# Reading an antibody interface on an IrrE N-terminal-like domain

The surface our antibody covers combines helices, strands and loops, with oily side chains in some places and charged or polar ones in others. It belongs to an IrrE N-terminal-like domain-containing protein from Lachnospiraceae, and the binder is an Fv, a pair of heavy and light variable domains.

Target sequence: MADSGKVFERLVHLATSKGIIVRFAPLQAYDARLKGNRIAIRQGLPTIEDINYNLAHELAHLYLHYDKGDTVNSKFNEQYEEQADRAAKMLLEVIA

Starting design: VH: EVQLQQSGAELVRPGALVKLSCKASGFTFTNYDIHWVKQRPEQGLELIGWIDAYDGDTIYDPKFQDKASITADTSSNTAYLQLSSLTSEDTAVYYCARSGVIPMGYWGQGTTLTVSS VL: DIKMTQSPSSMSASLGESVTITCKASRDIGLGLSWYQQKPWKSPKTLIYYASLLADGVPSRFSGSGSGQDYSLTISSLESDDTATYYCLQNSTRSMTFGSGTKLELK

Predicted complex (target, then binder):
């Protein structure tokens, strides 16, 4: 398994290839958020693995839910999050 | 190619107001945050605040909330730092920095502000 | 409000040696810690972000470690170009805080 720093670099490269900008922000309610073409990751996450999971999760939302509007407040939120979780796990296994 | 060109040195009197500029080139301005940092002579770095160039949202360090105003003009790709009610304590070098995946990954050259009677 | 205690305030070392600079946060900041290098009369340059990730173009002899409240920057195989002041920055909260700086001089 590639080290977590290399996984992060690969995920950022993937995001960049799709015109997605990754940034760190002082998020309060979430570890990550996708808004338009920008993914914010919470500044103080405890491990690089947490960063990678959250980045992969938001990238999964980009691929799966780009046409669903505000997924956070949707009545289908649990379904969208479950789908993003599964896709993120697959992405992390492939990219590692 | 990423470049942040800051405005020239300023010499101003106490009580005045000054507006410092930071012109961006070599990247899409609205994709990044711009941070402003103060460094007094022979002292360390101090965050003033930052602006999200996409929507204009700002965050200030509490010490600067009544001193600083940060704005951005997306038509000229320029961020601004306005400092009011200047005193000798405001004499410093002021830096702007671009933040993306790397926080403050690219810095401007700095602007020296001297507040003197 | 998070306080950053950076040590030492200054140090001298010889070419080829390894040195370690530390920062301690007043509370848990996770990996929200960056390291910057500032040479005399120059703008700061980012070395390390998120505690241990190298910024683009930074030599691998710079390394960062730590989590929680205790963080270190290690510079191995010191070169003359490493004469600078080094700062940590906590960026875990909205009111980011710089450490006081460590001046490194080569003997």
């Amino acid at each position: 398994m590639a080290d977590s720093g290399k996984v992060f670099e690969r995920l950022v490269h993937l995001a960049t290839s799709k015109g997605i900008i990754v940034r760190f922000a002082p998020l309060q309610a979430y570890d990550a958020r996708l808004k338009g073409n920008r993914i914010a990751i919470r500044q103080g996450l405890p491990t690089i693995e947490d960063i990678n999971y959250n980045l992969a999760h938001e990238l999964a939302h980009l691929y799966l839910h780009y046409d669903k509007g505000d997924t956070v407040n949707s009545k289908f939120n649990e379904q969208y999050e479950e789908q993003a979780d599964r896709a993120a796990k697959m992405l992390l296994e492939v990219i590692a | 190619e990423v470049q942040l060109q800051q405005s020239g040195a300023e010499l101003v009197r106490p009580g005045a107001l000054v507006k410092l500029s930071c012109k961006a080139s070599g990247f899409t301005f609205t994709n990044y945050d711009i941070h402003w940092v103060k460094q007094r002579p022979e002292q360390g770095l101090e965050l003033i605040g930052w602006i999200d160039a996409y929507d204009g949202d700002t965050i200030y360090d509490p010490k600067f909330q009544d001193k600083a105003s940060i704005t951005a003009d997306t038509s000229s790709n320029t961020a601004y730092l306005q400092l009011s009610s200047l005193t000798s304590e405001d004499t410093a070098v002021y830096y702007c920095a671009r933040s993306g995946v790397i926080p403050m990954g690219y810095w401007g050259q700095g602007t020296t502000l001297t507040v003197s009677s | 409000d998070i306080k950053m205690t950076q040590s030492p305030s200054s140090m001298s070392a010889s070419l080829g040696e390894s040195v370690t600079i530390t920062c301690k946060a007043s509370r848990d900041i996770g990996l929200g810690l960056s390291w910057y290098q500032q040479k005399p009369w120059k703008s700061p340059k980012t070395l390390i972000y998120y505690a241990s990730l190298l910024a683009d173009g930074v030599p691998s002899r710079f390394s960062g470690s730590g989590s929680g409240q205790d963080y270190s920057l290690t510079i191995s195989s010191l070169e003359s170009d490493d004469t600078a002041t080094y700062y940590c920055l906590q960026n875990s909260t909205r009111s980011m805080t710089f450490g006081s700086g460590t001046k490194l001089e080569l003997k």

All structures and binding outcomes here are computational estimates, and none has been measured. Binder residues carry H: for the heavy chain or L: for the light chain, and target residues have no prefix. Numbering runs sequentially along each chain, without an antibody numbering scheme. Each design is made from, and compared with, the baseline, meaning the best design so far.

## The hydrophobic patch and its borders

Could design 1, L:Leu53Asp, weaken the interaction with the target?

Prediction: Yes, it likely weakens it greatly. In the baseline, L:Leu53 of CDR-L2 rests against Phe8 and Ile48, both on target helices. With aspartate, no reliable pose emerges. A carboxylate pays heavily for giving up water, and these hydrocarbon neighbours probably offer nothing in return.

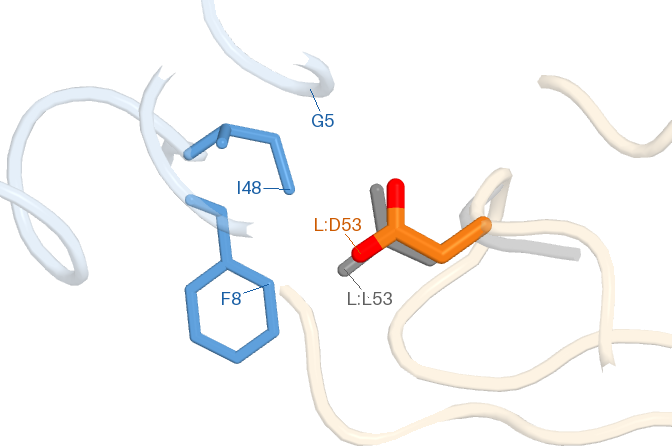
L:Leu53Asp is laid onto the baseline pose near Gly5, Phe8 and Ile48, with the old side chain gray, the new one orange and target residues blue. Dashes in these pictures mark polar contacts in a single prediction; only those that persist from model to model count as bonds in the text.

Can you say whether design 2, H:Tyr54Lys/L:Tyr49Leu, is a favourable change for binding?

Prediction: No, it is strongly unfavourable. H:Tyr54 in CDR-H2 lies against Arg38, and the framework residue L:Tyr49 against Phe8. The design removes both rings and cannot be placed with confidence. Losing either flat surface could matter, but the pair does not tell us which.

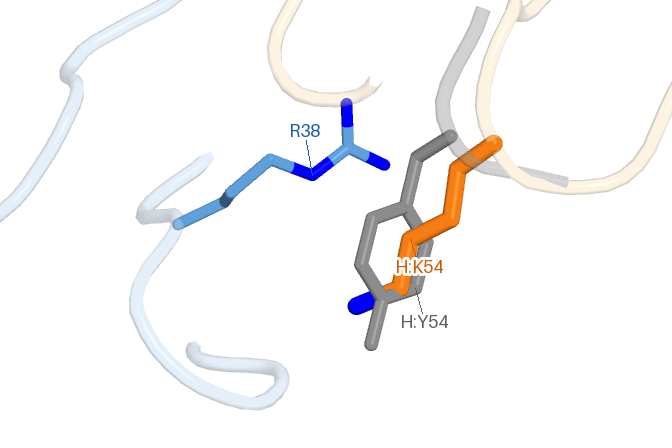
H:Tyr54Lys is overlaid on the baseline pose beside Arg38.

Does design 3, H:Thr30Ile/H:Val101Phe/L:Ser52Gly, make the binder stickier?

Prediction: No, far less sticky. H:Thr30 only grazes Arg38, and L:Ser52 only grazes Ile48. H:Val101 in CDR-H3 does more, packing against Phe8 and Val22 and making a backbone-to-backbone hydrogen bond with Val22. The new design has no dependable pose. Phenylalanine may crowd the valine's niche, although the other substitutions could contribute.

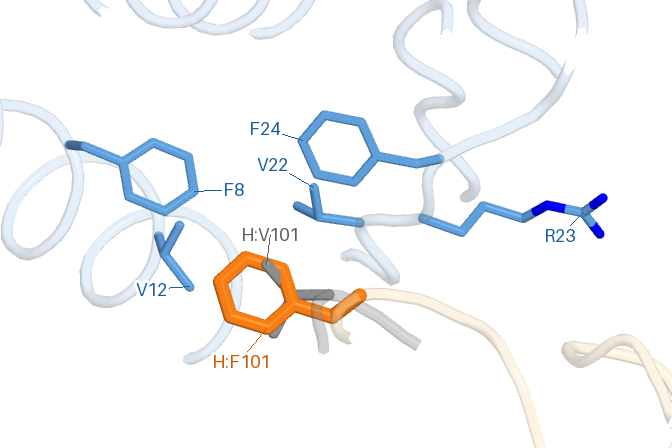
H:Val101Phe is shown with Phe8, Val12, Val22, Arg23 and Phe24.

What does design 4, L:Gly30Phe/L:Tyr50Trp/L:Ser92Glu, do to affinity?

Prediction: It lowers it sharply. L:Tyr50 packs against Phe24 and Ile51 and hydrogen-bonds to the Arg42 backbone. L:Gly30 and L:Ser92 just brush the loop around Gly44. Again the model settles on no trustworthy pose. All three side chains grow, so crowding is plausible, though we cannot locate it.

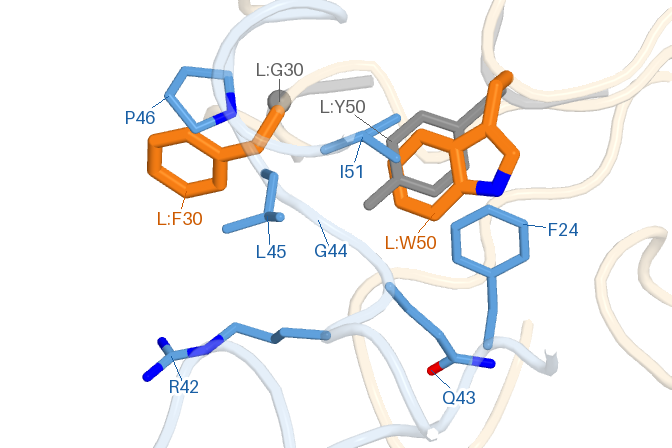
L:Tyr50Trp and L:Gly30Phe are overlaid on the baseline pose near Phe24, Ile51 and the Arg42 to Pro46 stretch.

## The strands and neighbouring loops

Could design 5, H:Tyr54Arg, weaken the interaction?

Prediction: Unlikely; it should strengthen it greatly, and this becomes the baseline. Like the tyrosine, H:Arg54 packs against Arg38, but it adds a hydrogen bond to Asn37. Across the interface, L:Asn91 and the L:Thr93 backbone gain hydrogen bonds to Gln43.

Two positive charges now sit close together. Arginine's flat guanidinium groups can stack, however, and nearby H:Asp52, which forms a salt bridge with Arg38, may ease the repulsion. Lysine lacks that flat group, so design 2 need not contradict this result.

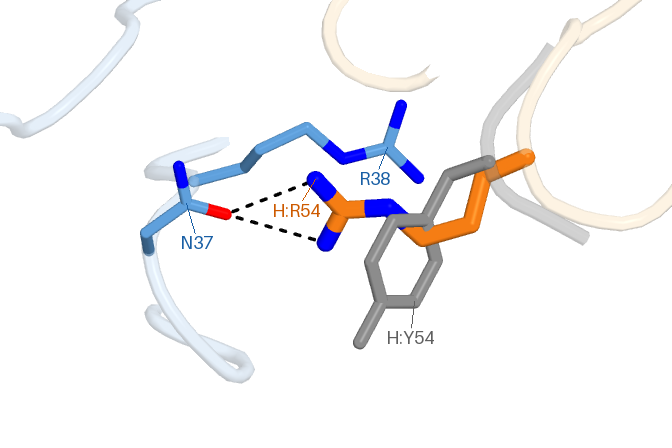
H:Tyr54Arg is shown beside Asn37 and Arg38.

Is design 6, H:Val101Asn/L:Thr93Ile, a favourable change?

Prediction: No, it is unfavourable. H:Asn101 keeps the backbone bond and packing with Val22 but loses Phe8, perhaps because an amide is a poor partner for that ring. In CDR-L3, L:Ile93 scarcely reaches Gln43, and the hydrogen bonds from both L:Thr93 and L:Asn91 disappear. Either set of losses could explain the decline.

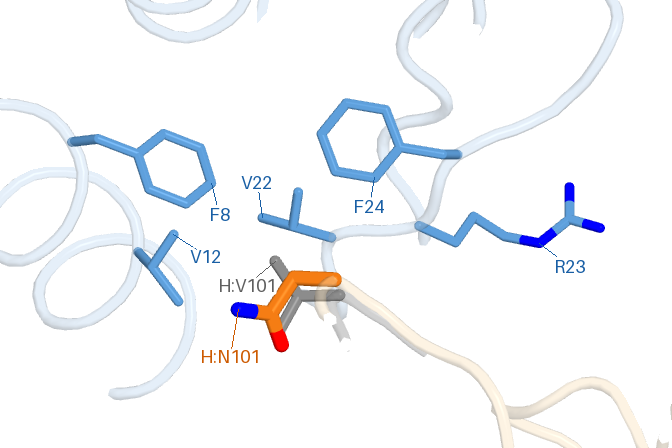
H:Val101Asn is shown among Phe8, Val12, Val22, Arg23 and Phe24.

Does design 7, L:Tyr50Val/L:Thr93Asp, make the binder stickier?

Prediction: Yes, stickier, and both substitutions enter the baseline. L:Val50 retains the tyrosine's contact with Phe24 but not with Ile51. L:Asp93 gives up the backbone hydrogen bond to Gln43 and only skims Pro26. These contacts do not explain the gain, and neither substitution can take the credit alone.

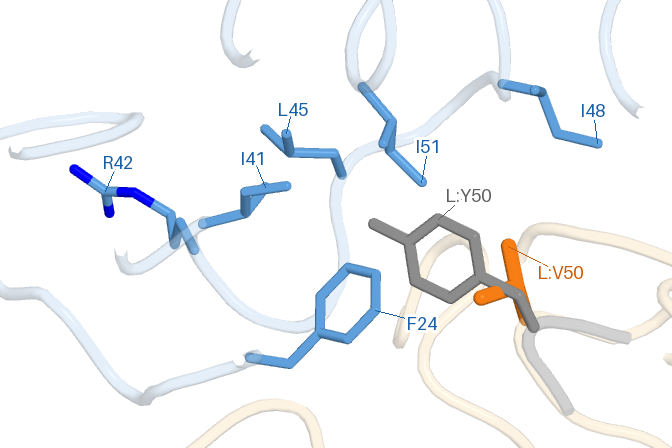
L:Tyr50Val is shown with Phe24, Ile41, Arg42, Leu45, Ile48 and Ile51.

What happens to affinity in design 8, H:Arg54Ile/L:Gly30Phe?

Prediction: It falls steeply. H:Ile54 loses the hydrogen bond to Asn37 and hardly meets Arg38. L:Phe30 packs against Gly44, which the glycine only brushed, and L:Asn91 gains a backbone hydrogen bond to Gln43. Yet L:Leu31 loses its backbone bond with Leu45 and its packing against Ile48. The added ring may displace CDR-L1, so there are plausible costs on both chains.

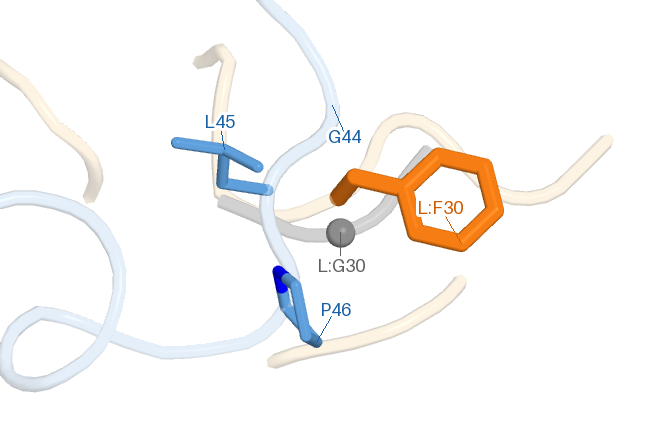
L:Gly30Phe is shown beside Gly44, Leu45 and Pro46.

Could design 9, H:Asp52Tyr, weaken the interaction?

Prediction: Yes, it likely weakens it severely. H:Asp52 forms salt bridges with both Arg23 and Arg38 on the target's strands. Tyrosine packs against Arg38 and hydrogen-bonds to it, but neutralises neither charge. H:Arg54 also loses its packing with Arg38, and H:Trp50 with Pro26. This lone substitution suggests that a compact negative charge supports the surrounding arrangement.

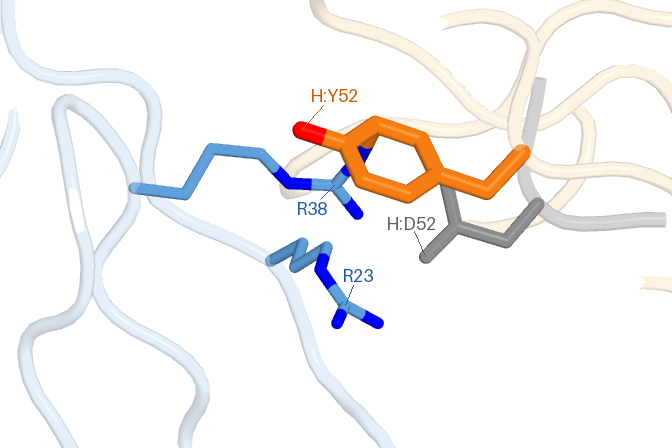
H:Asp52Tyr is shown with Arg23 and Arg38.

## The helices and the loop at Pro26

Would you call design 10, L:Ile29Arg/L:Leu31Thr/L:Tyr49Phe, favourable for binding?

Prediction: Yes, favourable, and all three substitutions join the baseline. L:Arg29 only grazes Gly44, as the isoleucine did. L:Thr31 keeps the backbone-to-backbone bond with Leu45 and adds another hydrogen bond to that backbone. It still packs against Thr47 and Ile48, and trades Pro46 for Leu45 and Ile51. Threonine's hydroxyl and methyl seem suited to a spot where exposed backbone meets oily side chains.

L:Phe49 adds Phe24 to the existing Phe8 contact, while L:Val50 gains Ile48 and Ile51, and L:Leu53 gains Gly5. The patch appears to fit more closely, though the credit belongs to the group.

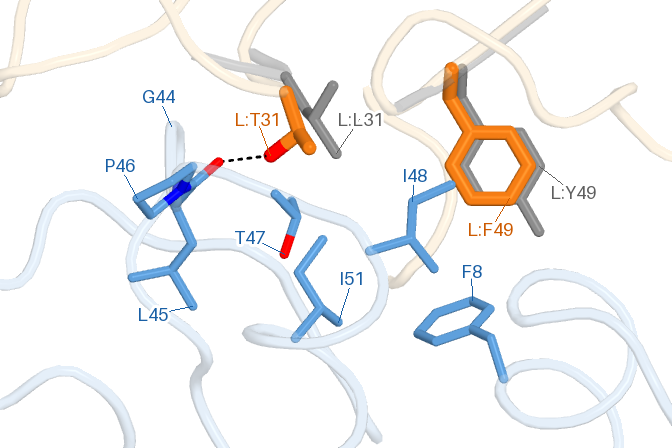
L:Leu31Thr and L:Tyr49Phe are shown with Phe8, Ile51 and the Gly44 to Ile48 stretch.

Does design 11, L:Leu53Ile, make the binder stickier?

Prediction: No, about equally sticky, so the baseline stays. Isoleucine packs against Gly5, Phe8 and Ile48 just as leucine does. Together with the aspartate in design 1, this suggests that hydrophobic character matters here more than exact branching.

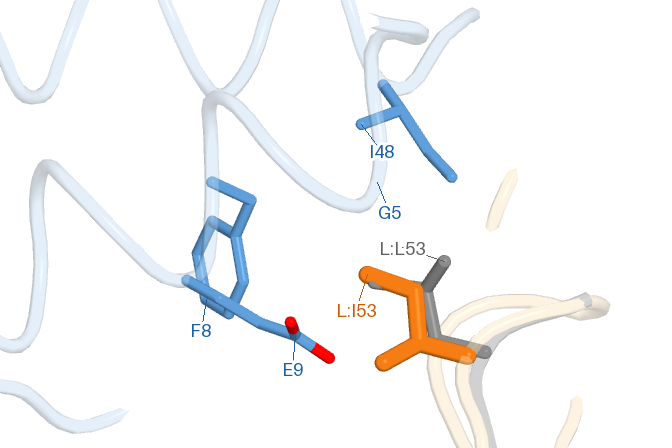
L:Leu53Ile is shown near Gly5, Phe8, Glu9 and Ile48.

What does design 12, H:Ile59Leu, do to affinity?

Prediction: It leaves it essentially unchanged, and we keep the isoleucine. Either side chain at this CDR-H2 position rests against Pro26. The proline ring presumably accepts both because they offer similar nonpolar surfaces.

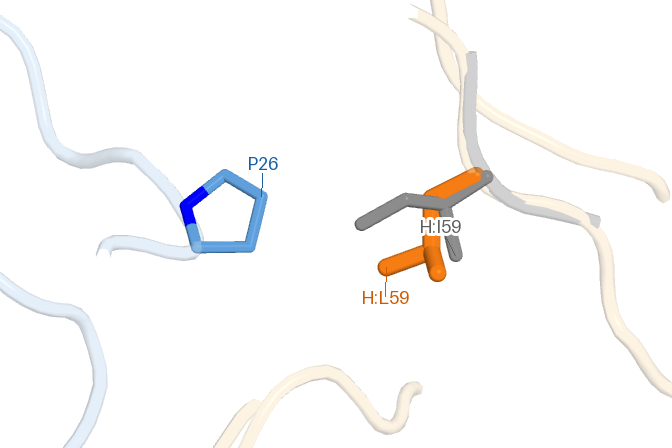
H:Ile59Leu is shown beside Pro26.

## Around Arg38, Gln43 and Phe8

Could design 13, H:Arg54Trp/L:Gly30Asn/L:Ser92Ala, weaken the interaction?

Prediction: Yes, it likely weakens it. H:Trp54 packs against Arg38 and removes the like-charge pairing, but loses the hydrogen bond to Asn37. L:Asn30 and L:Ala92 remain marginal contacts with the loop around Gly44, while L:Leu53 slips off Gly5. The missing Asn37 bond is a reasonable suspect, though this design does not isolate it.

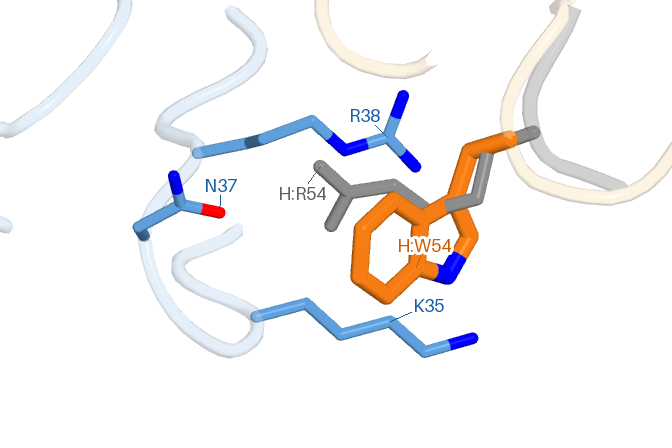
H:Arg54Trp is shown with Lys35, Asn37 and Arg38.

Is design 14, L:Gly32Arg/L:Phe49Trp, a favourable change?

Prediction: No, it is strongly unfavourable. L:Arg32 packs against Gln43 and Gly44, where glycine had only a glancing contact with Gly44. L:Trp49 keeps Phe8 but loses Phe24, and L:Arg94 comes away from Pro26. The extra bulk at either site may shift the light chain, costing more than the new contacts repay.

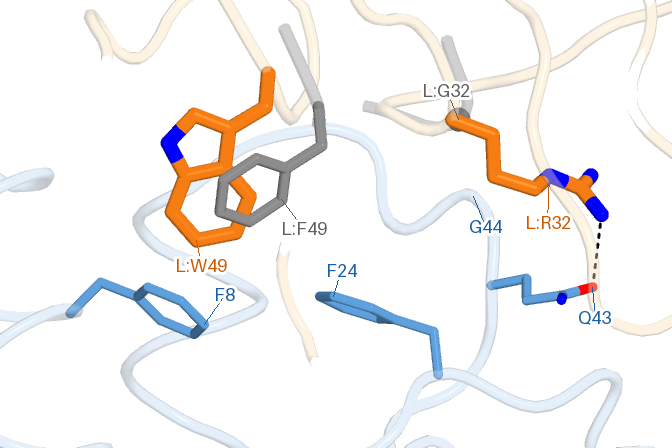
L:Gly32Arg and L:Phe49Trp are shown with Phe8, Phe24, Gln43 and Gly44.

Does design 15, L:Asp93Thr/L:Arg94Ile, make the binder stickier?

Prediction: No, about equally sticky, and neither substitution is kept. L:Arg94 hydrogen-bonds to the Pro26 backbone and packs against Pro26 and Gln28, whereas L:Ile94 makes no lasting contact. Meanwhile L:Thr93, replacing an aspartate that just brushes Gln43, packs against Pro26 and Arg42 and hydrogen-bonds through its backbone to Gln28. One position seems to take over from its neighbour.

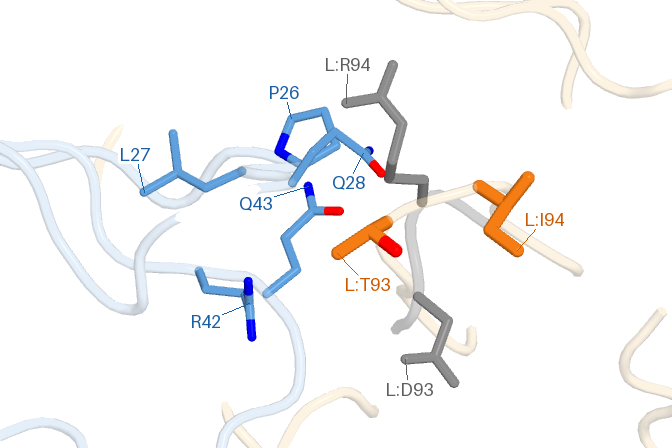
L:Asp93Thr and L:Arg94Ile are shown with Pro26, Leu27, Gln28, Arg42 and Gln43.

What does design 16, L:Phe49Tyr/L:Asn91Gln, do to affinity?

Prediction: It leaves it about the same, so the baseline stands. L:Tyr49 keeps Phe8 but loses Phe24, and L:Gln91 packs against Gln43 as the asparagine does. Unless the two substitutions offset each other, the Phe24 contact from this position probably contributes little, which cautions against crediting L:Tyr49Phe for design 10.

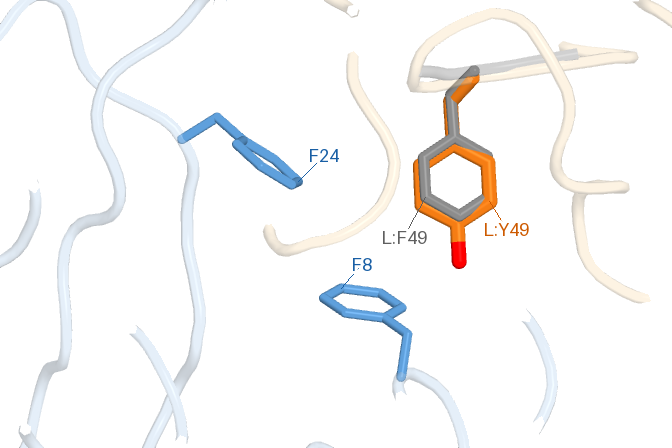
L:Phe49Tyr is shown with Phe8 and Phe24.

## What this target wants from a binder

The best overall is design 10, which carries H:Tyr54Arg/L:Ile29Arg/L:Leu31Thr/L:Tyr49Phe/L:Tyr50Val/L:Thr93Asp. It has a confidently modelled interface and is predicted to bind far better than the starting design.

Its sequence: VH: EVQLQQSGAELVRPGALVKLSCKASGFTFTNYDIHWVKQRPEQGLELIGWIDARDGDTIYDPKFQDKASITADTSSNTAYLQLSSLTSEDTAVYYCARSGVIPMGYWGQGTTLTVSS VL: DIKMTQSPSSMSASLGESVTITCKASRDRGTGLSWYQQKPWKSPKTLIFVASLLADGVPSRFSGSGSGQDYSLTISSLESDDTATYYCLQNSDRSMTFGSGTKLELK

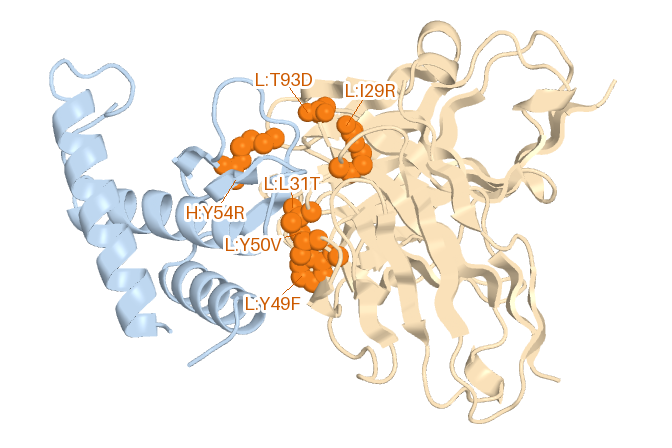
The whole final complex shows the target in pale blue, the binder in pale orange and the side chains that differ from the start as orange spheres.

On the strands, the predictions favor acidic side chains facing the arginines: H:Asp52 pairs with Arg23 and Arg38, and H:Asp33, never varied, with Arg23. Beside them they favor H:Arg54, which lies against Arg38 and reaches Asn37, and is the only substitution to bring a predicted gain by itself. In CDR-H3, H:Gly100 and H:Val101 make backbone bonds with Phe24 and Val22, with the compact valine also covering Phe8.

Over Phe8, Phe24, Ile48 and Ile51, the predictions favor moderately sized, largely nonpolar side chains: phenylalanine or tyrosine at L:49, valine at L:50, and leucine or isoleucine at L:53. L:Thr31 links this patch to the Leu45 backbone. Around Pro26 there is more latitude, with either isoleucine or leucine at H:59 and more than one workable pairing at L:93 and L:94.

The clearest things to avoid are an acid at L:53 and the loss of the acid at H:52. With less certainty, since these substitutions come only in combination, the predictions also discourage replacing the glycines at L:30 and L:32, putting tryptophan at L:49 or L:50, and making H:101 bulky or polar.